The starting design is a 71-residue helical minibinder that lies across the β-strands of its target, adenosylmethionine decarboxylase from Pseudomonadota. All structures and binding outcomes here are computed, and none comes from an experiment.

Target sequence: MNGLHILAEFHDCAGERRLLLDAGALAALCRRACTEAGLEVVAAAFHQFPGAGATGALVLAESHLAIHTWPELDAASFDLYVCNHSRDNRAAAEAAYDSLRAALKPGRIVRREVMRGEIGQGARVAGDPLEHRVTTIE

Starting binder: GSDYEHLTDAQAKSLLEGAQKKADEGELEEAAILAIIFFHFFRETGYYKKYEGLYRRIEADIIRKMRERNQ

Structure prediction before any mutation:
Amino acid sequence: MNGLHILAEFHDCAGERRLLLDAGALAALCRRACTEAGLEVVAAAFHQFPGAGATGALVLAESHLAIHTWPELDAASFDLYVCNHSRDNRAAAEAAYDSLRAALKPGRIVRREVMRGEIGQGARVAGDPLEHRVTTIE
Amino acid sequence: GSDYEHLTDAQAKSLLEGAQKKADEGELEEAAILAIIFFHFFRETGYYKKYEGLYRRIEADIIRKMRERNQ
């Protein structure tokens, strides 16, 4: 079993607006989501765009989370990758995803899953895999 | 995805300037992460071509400083 990417676009986010605007608040949310899911945070960096949201990443022991926000669109996009050597890693990824969803409260979601080792079979590796897979709309 | 079409030139520049600032301050791990975020989100935008030279210079500076720190 190879790794799992959860690629998500959250639209019409109704959660606390600071979570889309403020790099510090976003970082705290992402760190909490990962640590409560049992994903060890090794390193992190977040960047504040003045008046225009934030972007950042957490490097996890066997995983990563990268996220970008657009408060002007009430939107966020992220890539949550876990090494899927066990069912526990998928469960941890889903728990972290659910924590982000609970906090950001998207009104509409575009979600795709990409399996490492299956990318060349079911998705374009060099292209935009998000255009070829749609999994969840709330 | 479709949200990536809303990335801007100002954001690309701001992120790379942030990475350079972290590198100048000796925060090499954070600088590397910010540079990687630029590559991750901007590589499929027109801004990647525009800022690729700056990105590569920052990456090289970070790598050099990491090597100097480790001997």

The binder's N-terminal loop rests against target Glu9 and Trp70, and its first helix meets target His47 and Phe49. Its second helix covers a largely nonpolar patch including target Ala45, Gly56, Ala57 and Ala66. Each candidate makes substitutions in the incumbent, the best binder so far, and is compared with it.

## Candidate 1

Q: The Leu15Phe/Glu44Asn variant and the starting design are predicted to bind about equally. True or false?

A: False; the variant fares far worse. Binder Leu15, in helix 1, sits against target His47, Phe49 and Thr55, while the binder's loop residue Glu44 has no steady contact. The variant cannot be placed reliably, and neither substitution can be singled out.

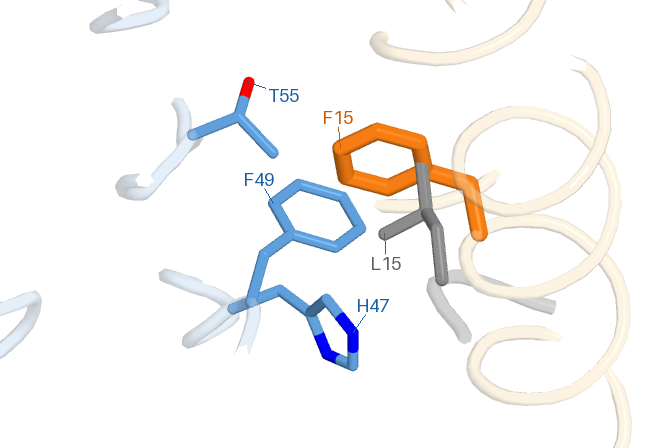
Leu15Phe, with the old side chain gray, the new one orange, and target His47, Phe49 and Thr55 blue. Throughout, dashed lines are the polar contacts of just the one model drawn; some don't hold up in repeat predictions, and the text doesn't count them.

## Candidate 2

Q: Does Ser14Tyr favour or disfavour predicted binding?

A: It strongly disfavours it. Binder Ser14, in helix 1, hydrogen-bonds to target His47 and touches Phe49. Tyrosine yields no trustworthy pose, perhaps because its ring is too large for this close approach.

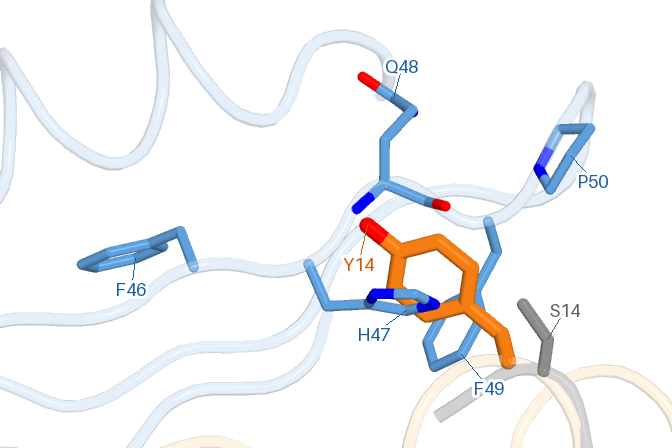
Ser14Tyr laid onto the earlier pose, near target His47 and Phe49.

## Candidate 3

Q: Can you tell whether Tyr4Trp improves or worsens modelled binding?

A: Neither; it looks neutral. The binder's loop tyrosine only grazes target Trp70 and Ser77. Tryptophan settles against both and reaches His68, without evident benefit, so the starting design stays.

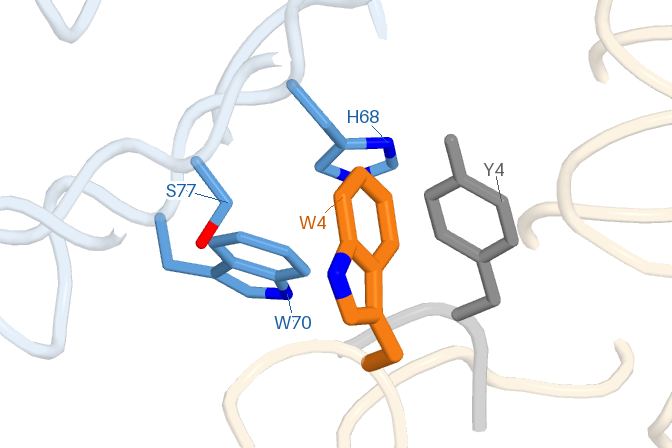
Tyr4Trp with target His68, Trp70 and Ser77.

## Candidate 4

Q: Which way does predicted binding move with Asp3Glu and Ile63Ala?

A: Upward, and both enter the incumbent. Binder Asp3 touches target Glu9 and Trp70 and hydrogen-bonds to Ser77. Glutamate trades the Trp70 and Ser77 contacts for a backbone hydrogen bond to Glu9, though the two negative charges remain close. Binder position 63, in helix 3, has no steady contact either way, but its contribution cannot be excluded.

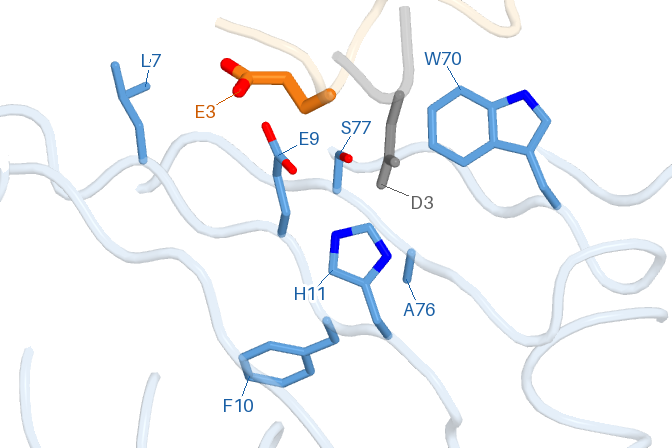
Asp3Glu with target Glu9, Trp70 and Ser77.

## Candidate 5

Q: Rate Ile36Trp for predicted binding: helps, hurts or neutral?

A: It helps and is carried forward. Binder Ile36, in helix 2, makes no lasting contact, whereas tryptophan reaches target Ala57, His64, Ala66 and Pro129. Its broad ring probably fills space that the small alanines leave open.

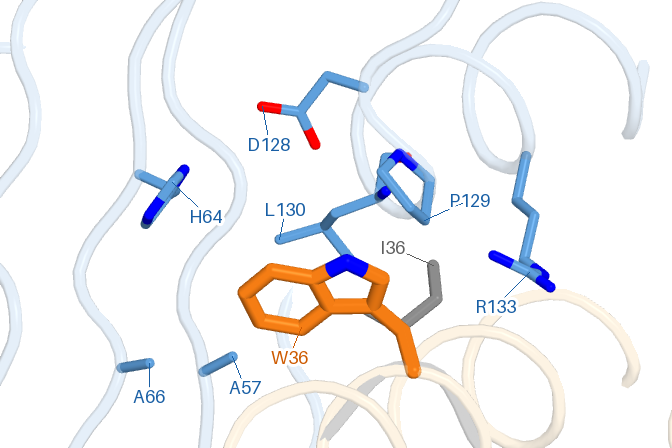
Ile36Trp, with the old binder laid onto the new pose, near target Ala57, His64, Ala66 and Pro129.

## Candidate 6

Q: The Leu15Ser/Trp36Leu variant should bind about as well as the incumbent in the model. True or false?

A: False; it does far worse. Serine only brushes target His47 and Thr55, where binder Leu15 sits snugly, and binder Leu36 loses the tryptophan's contacts. Reduced nonpolar packing at either site could be responsible.

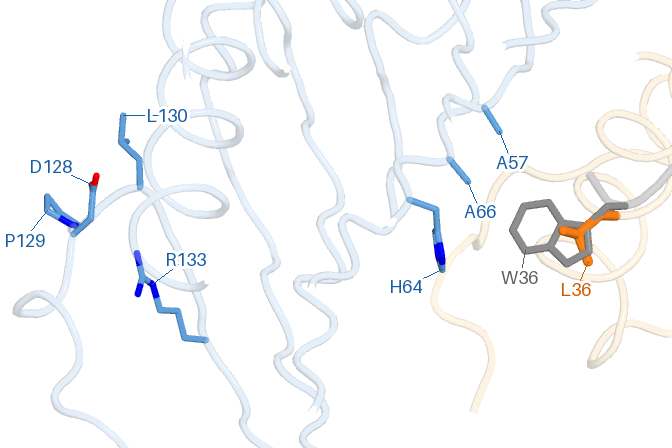
Trp36Leu with target Ala57, His64, Ala66 and Pro129.

## Candidate 7

Q: Does Tyr55Phe favour or disfavour computed binding?

A: Neither, it seems. This helix 3 position has no steady hold on the target with or without its hydroxyl. The incumbent keeps tyrosine.

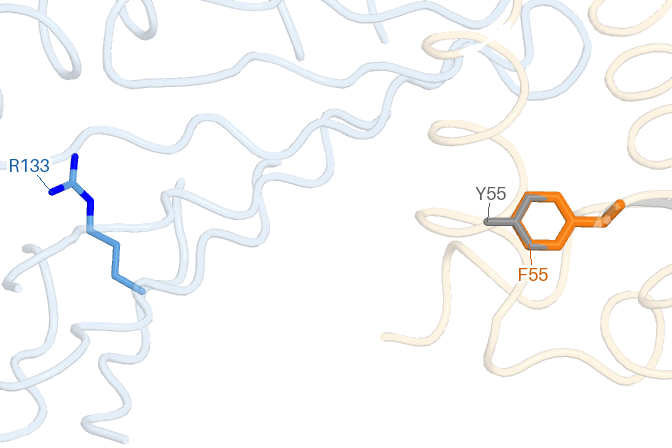
Tyr55Phe with target Arg133.

## Candidate 8

Q: Can you tell whether Trp36Met with Ile37Tyr improves or worsens predicted binding?

A: The pair worsens it greatly. Methionine loses the tryptophan's packing. Binder Ile37 covers target Thr55, Gly56 and Ala57, but tyrosine keeps only Thr55, adding a hydrogen bond there. The binder shifts, and its His6 leaves target Trp70 and Leu73. Either substitution could drive the loss.

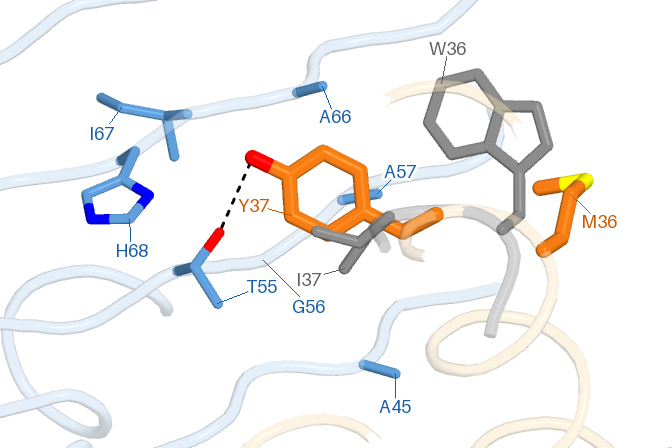
Ile37Tyr and Trp36Met with target Thr55, Gly56, Ala57 and Ala66.

## Candidate 9

Q: Which way does modelled binding move with Leu15Phe alone?

A: Sharply downward. Phenylalanine keeps leucine's contacts with target His47 and Thr55 and adds Phe49. However, the pose shifts, separating binder His6 from target Leu73 and binder Leu7 from target Trp70. The ring seems to fit only at the loop's expense.

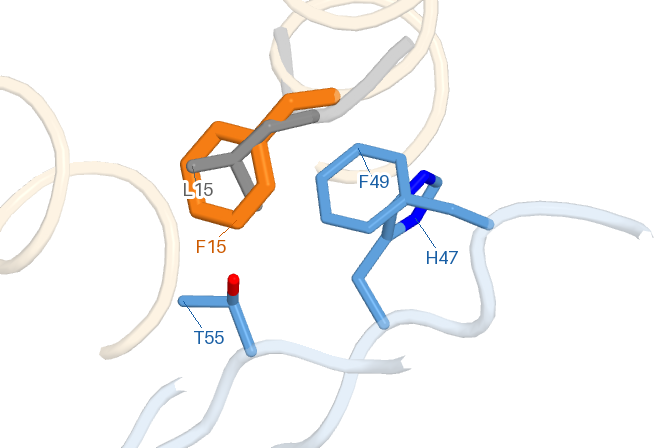
Leu15Phe with target His47, Phe49 and Thr55.

## Candidate 10

Q: Rate Glu29Val with Arg69Met for computed binding: helps, hurts or neutral?

A: Neutral, so neither is kept. Neither original residue steadily engages the target. The valine, in helix 2, merely skims target Ala43, and the methionine, in helix 3, finds no partner.

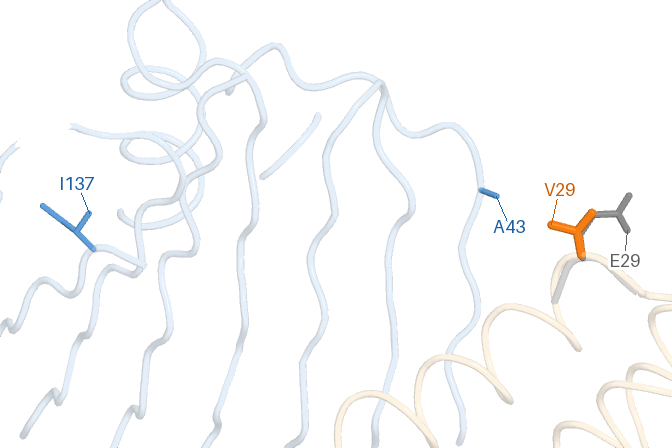
Glu29Val with target Ala43 and Ile137.

## Candidate 11

Q: The Glu30Arg variant and the incumbent are predicted to bind about equally. True or false?

A: True, and the incumbent stays. Both side chains lean from helix 2 onto target Ala45, suggesting that charge matters little at this contact.

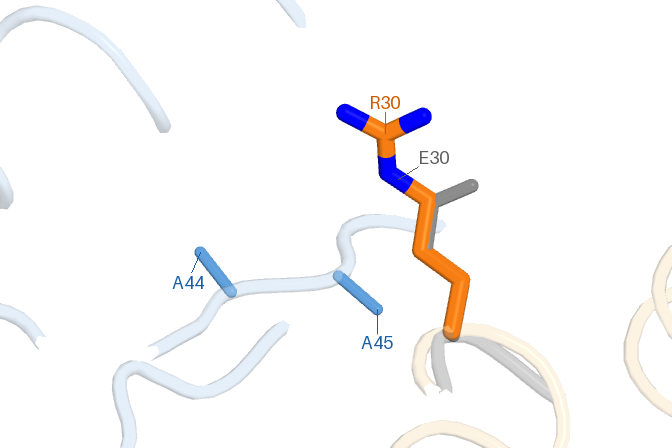
Glu30Arg with target Ala44 and Ala45.

## Candidate 12

Q: Does Gly18Leu with Glu29Met favour or disfavour predicted binding?

A: It heavily disfavours it. Leucine presses on target His47, which binder Gly18 hardly reaches, and methionine gains target Ala43. Meanwhile binder Ser14 loses its backbone hydrogen bond to target His47 and its contact with Phe49. Leucine may wedge helix 1 away, though it is not tested alone.

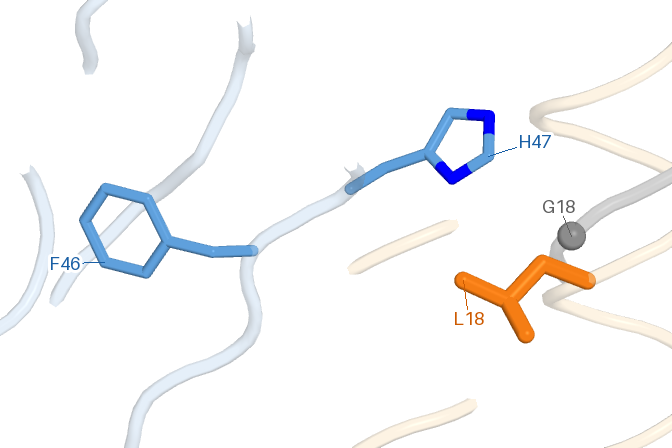
Gly18Leu with target Phe46 and His47.

## Candidate 13

Q: Can you tell whether Leu15Ile with His40Arg improves or worsens modelled binding?

A: It worsens it. Isoleucine retains target His47 but loses Thr55. In helix 2, arginine replaces histidine's hydrogen bond to target Asp79 with a salt bridge. The lost packing may outweigh the charge pairing, or arginine may itself fit poorly.

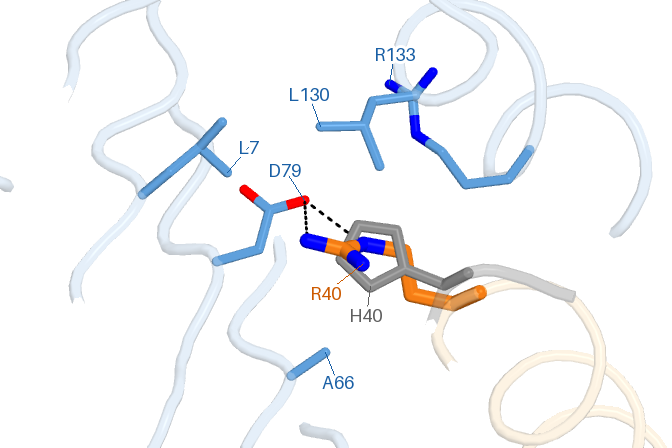
His40Arg with target Ala66, Asp79 and Arg133.

## Candidate 14

Q: Which way does predicted binding move with Ile37Leu and Leu54Arg?

A: It stays about flat, and neither is adopted. Leucine, similar in size to isoleucine, covers the same target residues, Thr55, Gly56 and Ala57. Binder position 54, in helix 3, has no steady contact before or after.

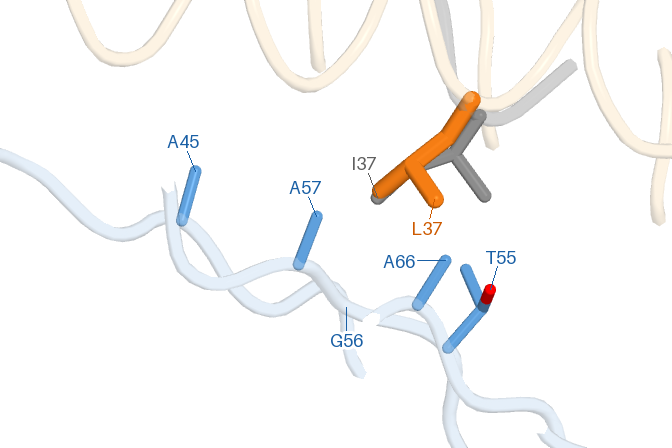
Ile37Leu with target Thr55, Gly56 and Ala57.

## Candidate 15

Q: Rate Leu15His with Trp36Asn for expected binding: helps, hurts or neutral?

A: It hurts badly. Histidine touches target Phe49 instead of His47 and Thr55, asparagine loses the tryptophan's contacts, and binder Ile37 slips off target Thr55. Polar side chains probably replace this packing poorly, though their separate costs are unknown.

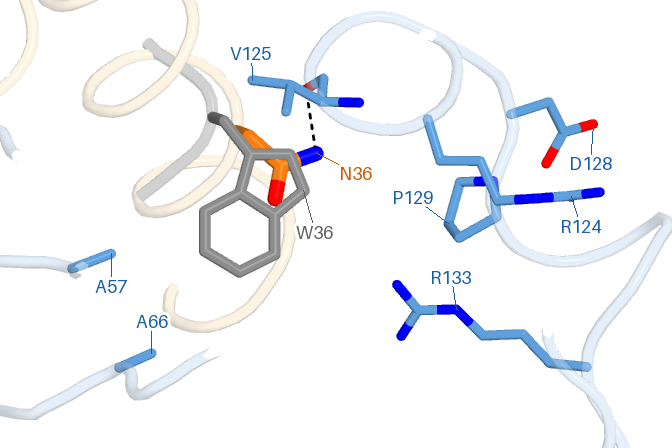
Trp36Asn with target Ala57, Ala66 and Pro129.

## Candidate 16

Q: The Leu7Asp/Ser14Asp variant roughly matches the incumbent in predicted binding. True or false?

A: False; it is worse. Binder Asp14 preserves serine's contacts, but binder Asp7 gives up leucine's packing against target His68 and Trp70 and lies near the negatively charged target Glu72. The pose shifts, and binder His6 loses target Trp70. This points toward position 7 without isolating it.

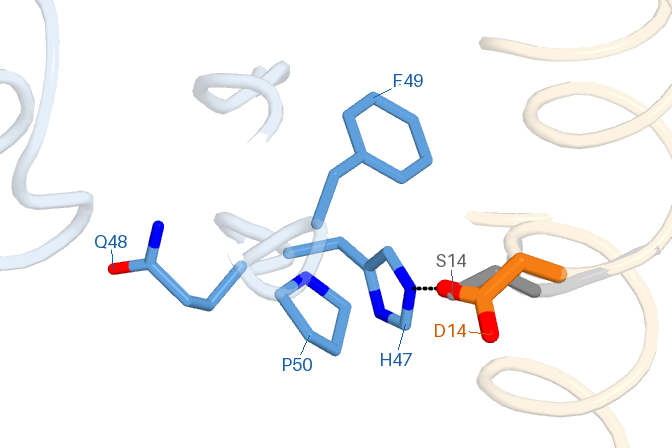
Ser14Asp with target His47 and Phe49.

## Candidate 17

Q: Does Glu3Leu with Ile37Val favour or disfavour computed binding?

A: It favours it, and both join the incumbent. Leucine keeps the backbone hydrogen bond to target Glu9, removes the like charge beside it, and extends the packing to target His11, Trp70, Ala75, Ala76 and Ser77. Valine preserves isoleucine's contacts. Leucine looks the likelier contributor, although the two arrive together.

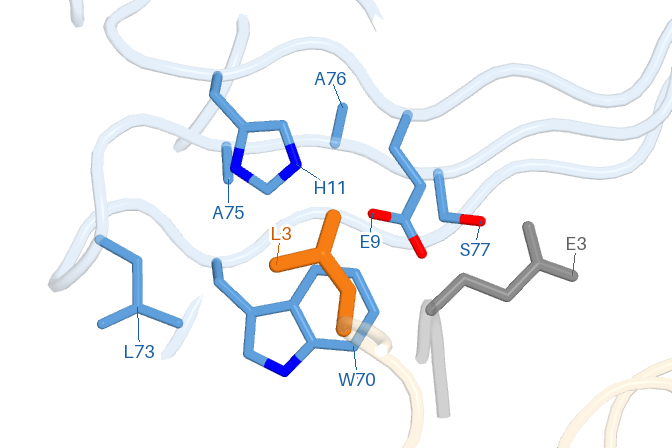
Glu3Leu with target Glu9, His11, Trp70 and Ser77.

## Candidate 18

Q: Can you tell whether Tyr4Arg with Tyr55Phe improves or worsens predicted binding?

A: Neither, apparently, so the incumbent stands. Arginine gives up only a glancing contact with target Ser77, and binder position 55 still has no steady partner.

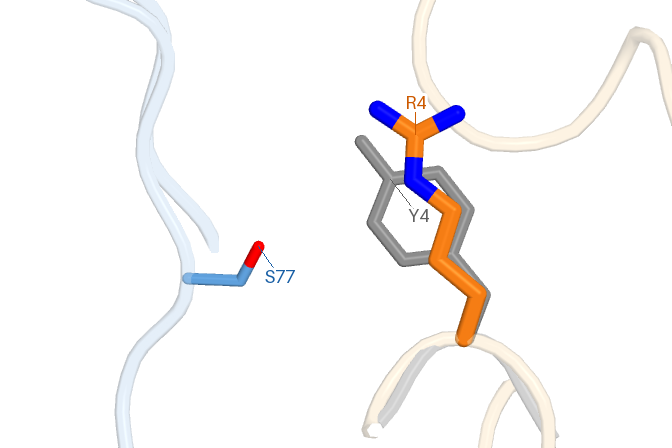
Tyr4Arg with target Ser77.

## The resulting design

Candidate 17 is the best overall, with a confidently modelled interface and far better predicted binding than the start. Relative to the starting design, it carries Asp3Leu, Ile36Trp, Ile37Val and Ile63Ala.

Final binder: GSLYEHLTDAQAKSLLEGAQKKADEGELEEAAILAWVFFHFFRETGYYKKYEGLYRRIEADIARKMRERNQ

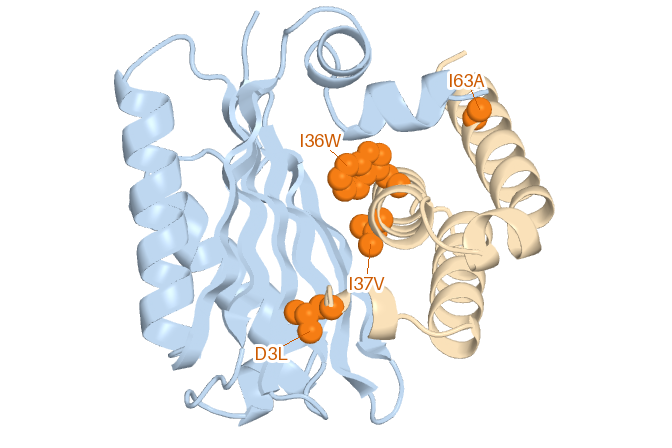
The whole final complex, with the target pale blue, the binder pale orange, and side chains that differ from the start as orange spheres.

## What this target wants

The predictions favour nonpolar side chains sized to fit the target's strands. In binder helix 2, that means tryptophan at 36, reaching target Ala57, His64 and Ala66, beside an aliphatic residue at 37, where valine, isoleucine and leucine make the same contacts. Binder Ile33, Leu34 and Phe41 extend this surface but are never varied, and binder His40 meets target Asp79.

In helix 1, the models prefer a small hydrogen-bonding serine at 14 and leucine at 15, both against target His47, and possibly glycine at 18. In the binder's N-terminal loop, they favour leucines at 3 and 7, which join His6 around target Trp70.

The clearest things to avoid are tyrosine at binder position 14 and phenylalanine at 15, each predicted to be very costly alone. Paired substitutions also argue against shrinking Trp36, otherwise replacing Leu15, putting tyrosine at 37, or placing acidic residues near target Glu9 and Glu72. The substitutions tried at binder positions 4, 30, 54, 55 and 69 appear to matter little. Added contacts do not guarantee better predicted binding, especially when they disturb those already in place.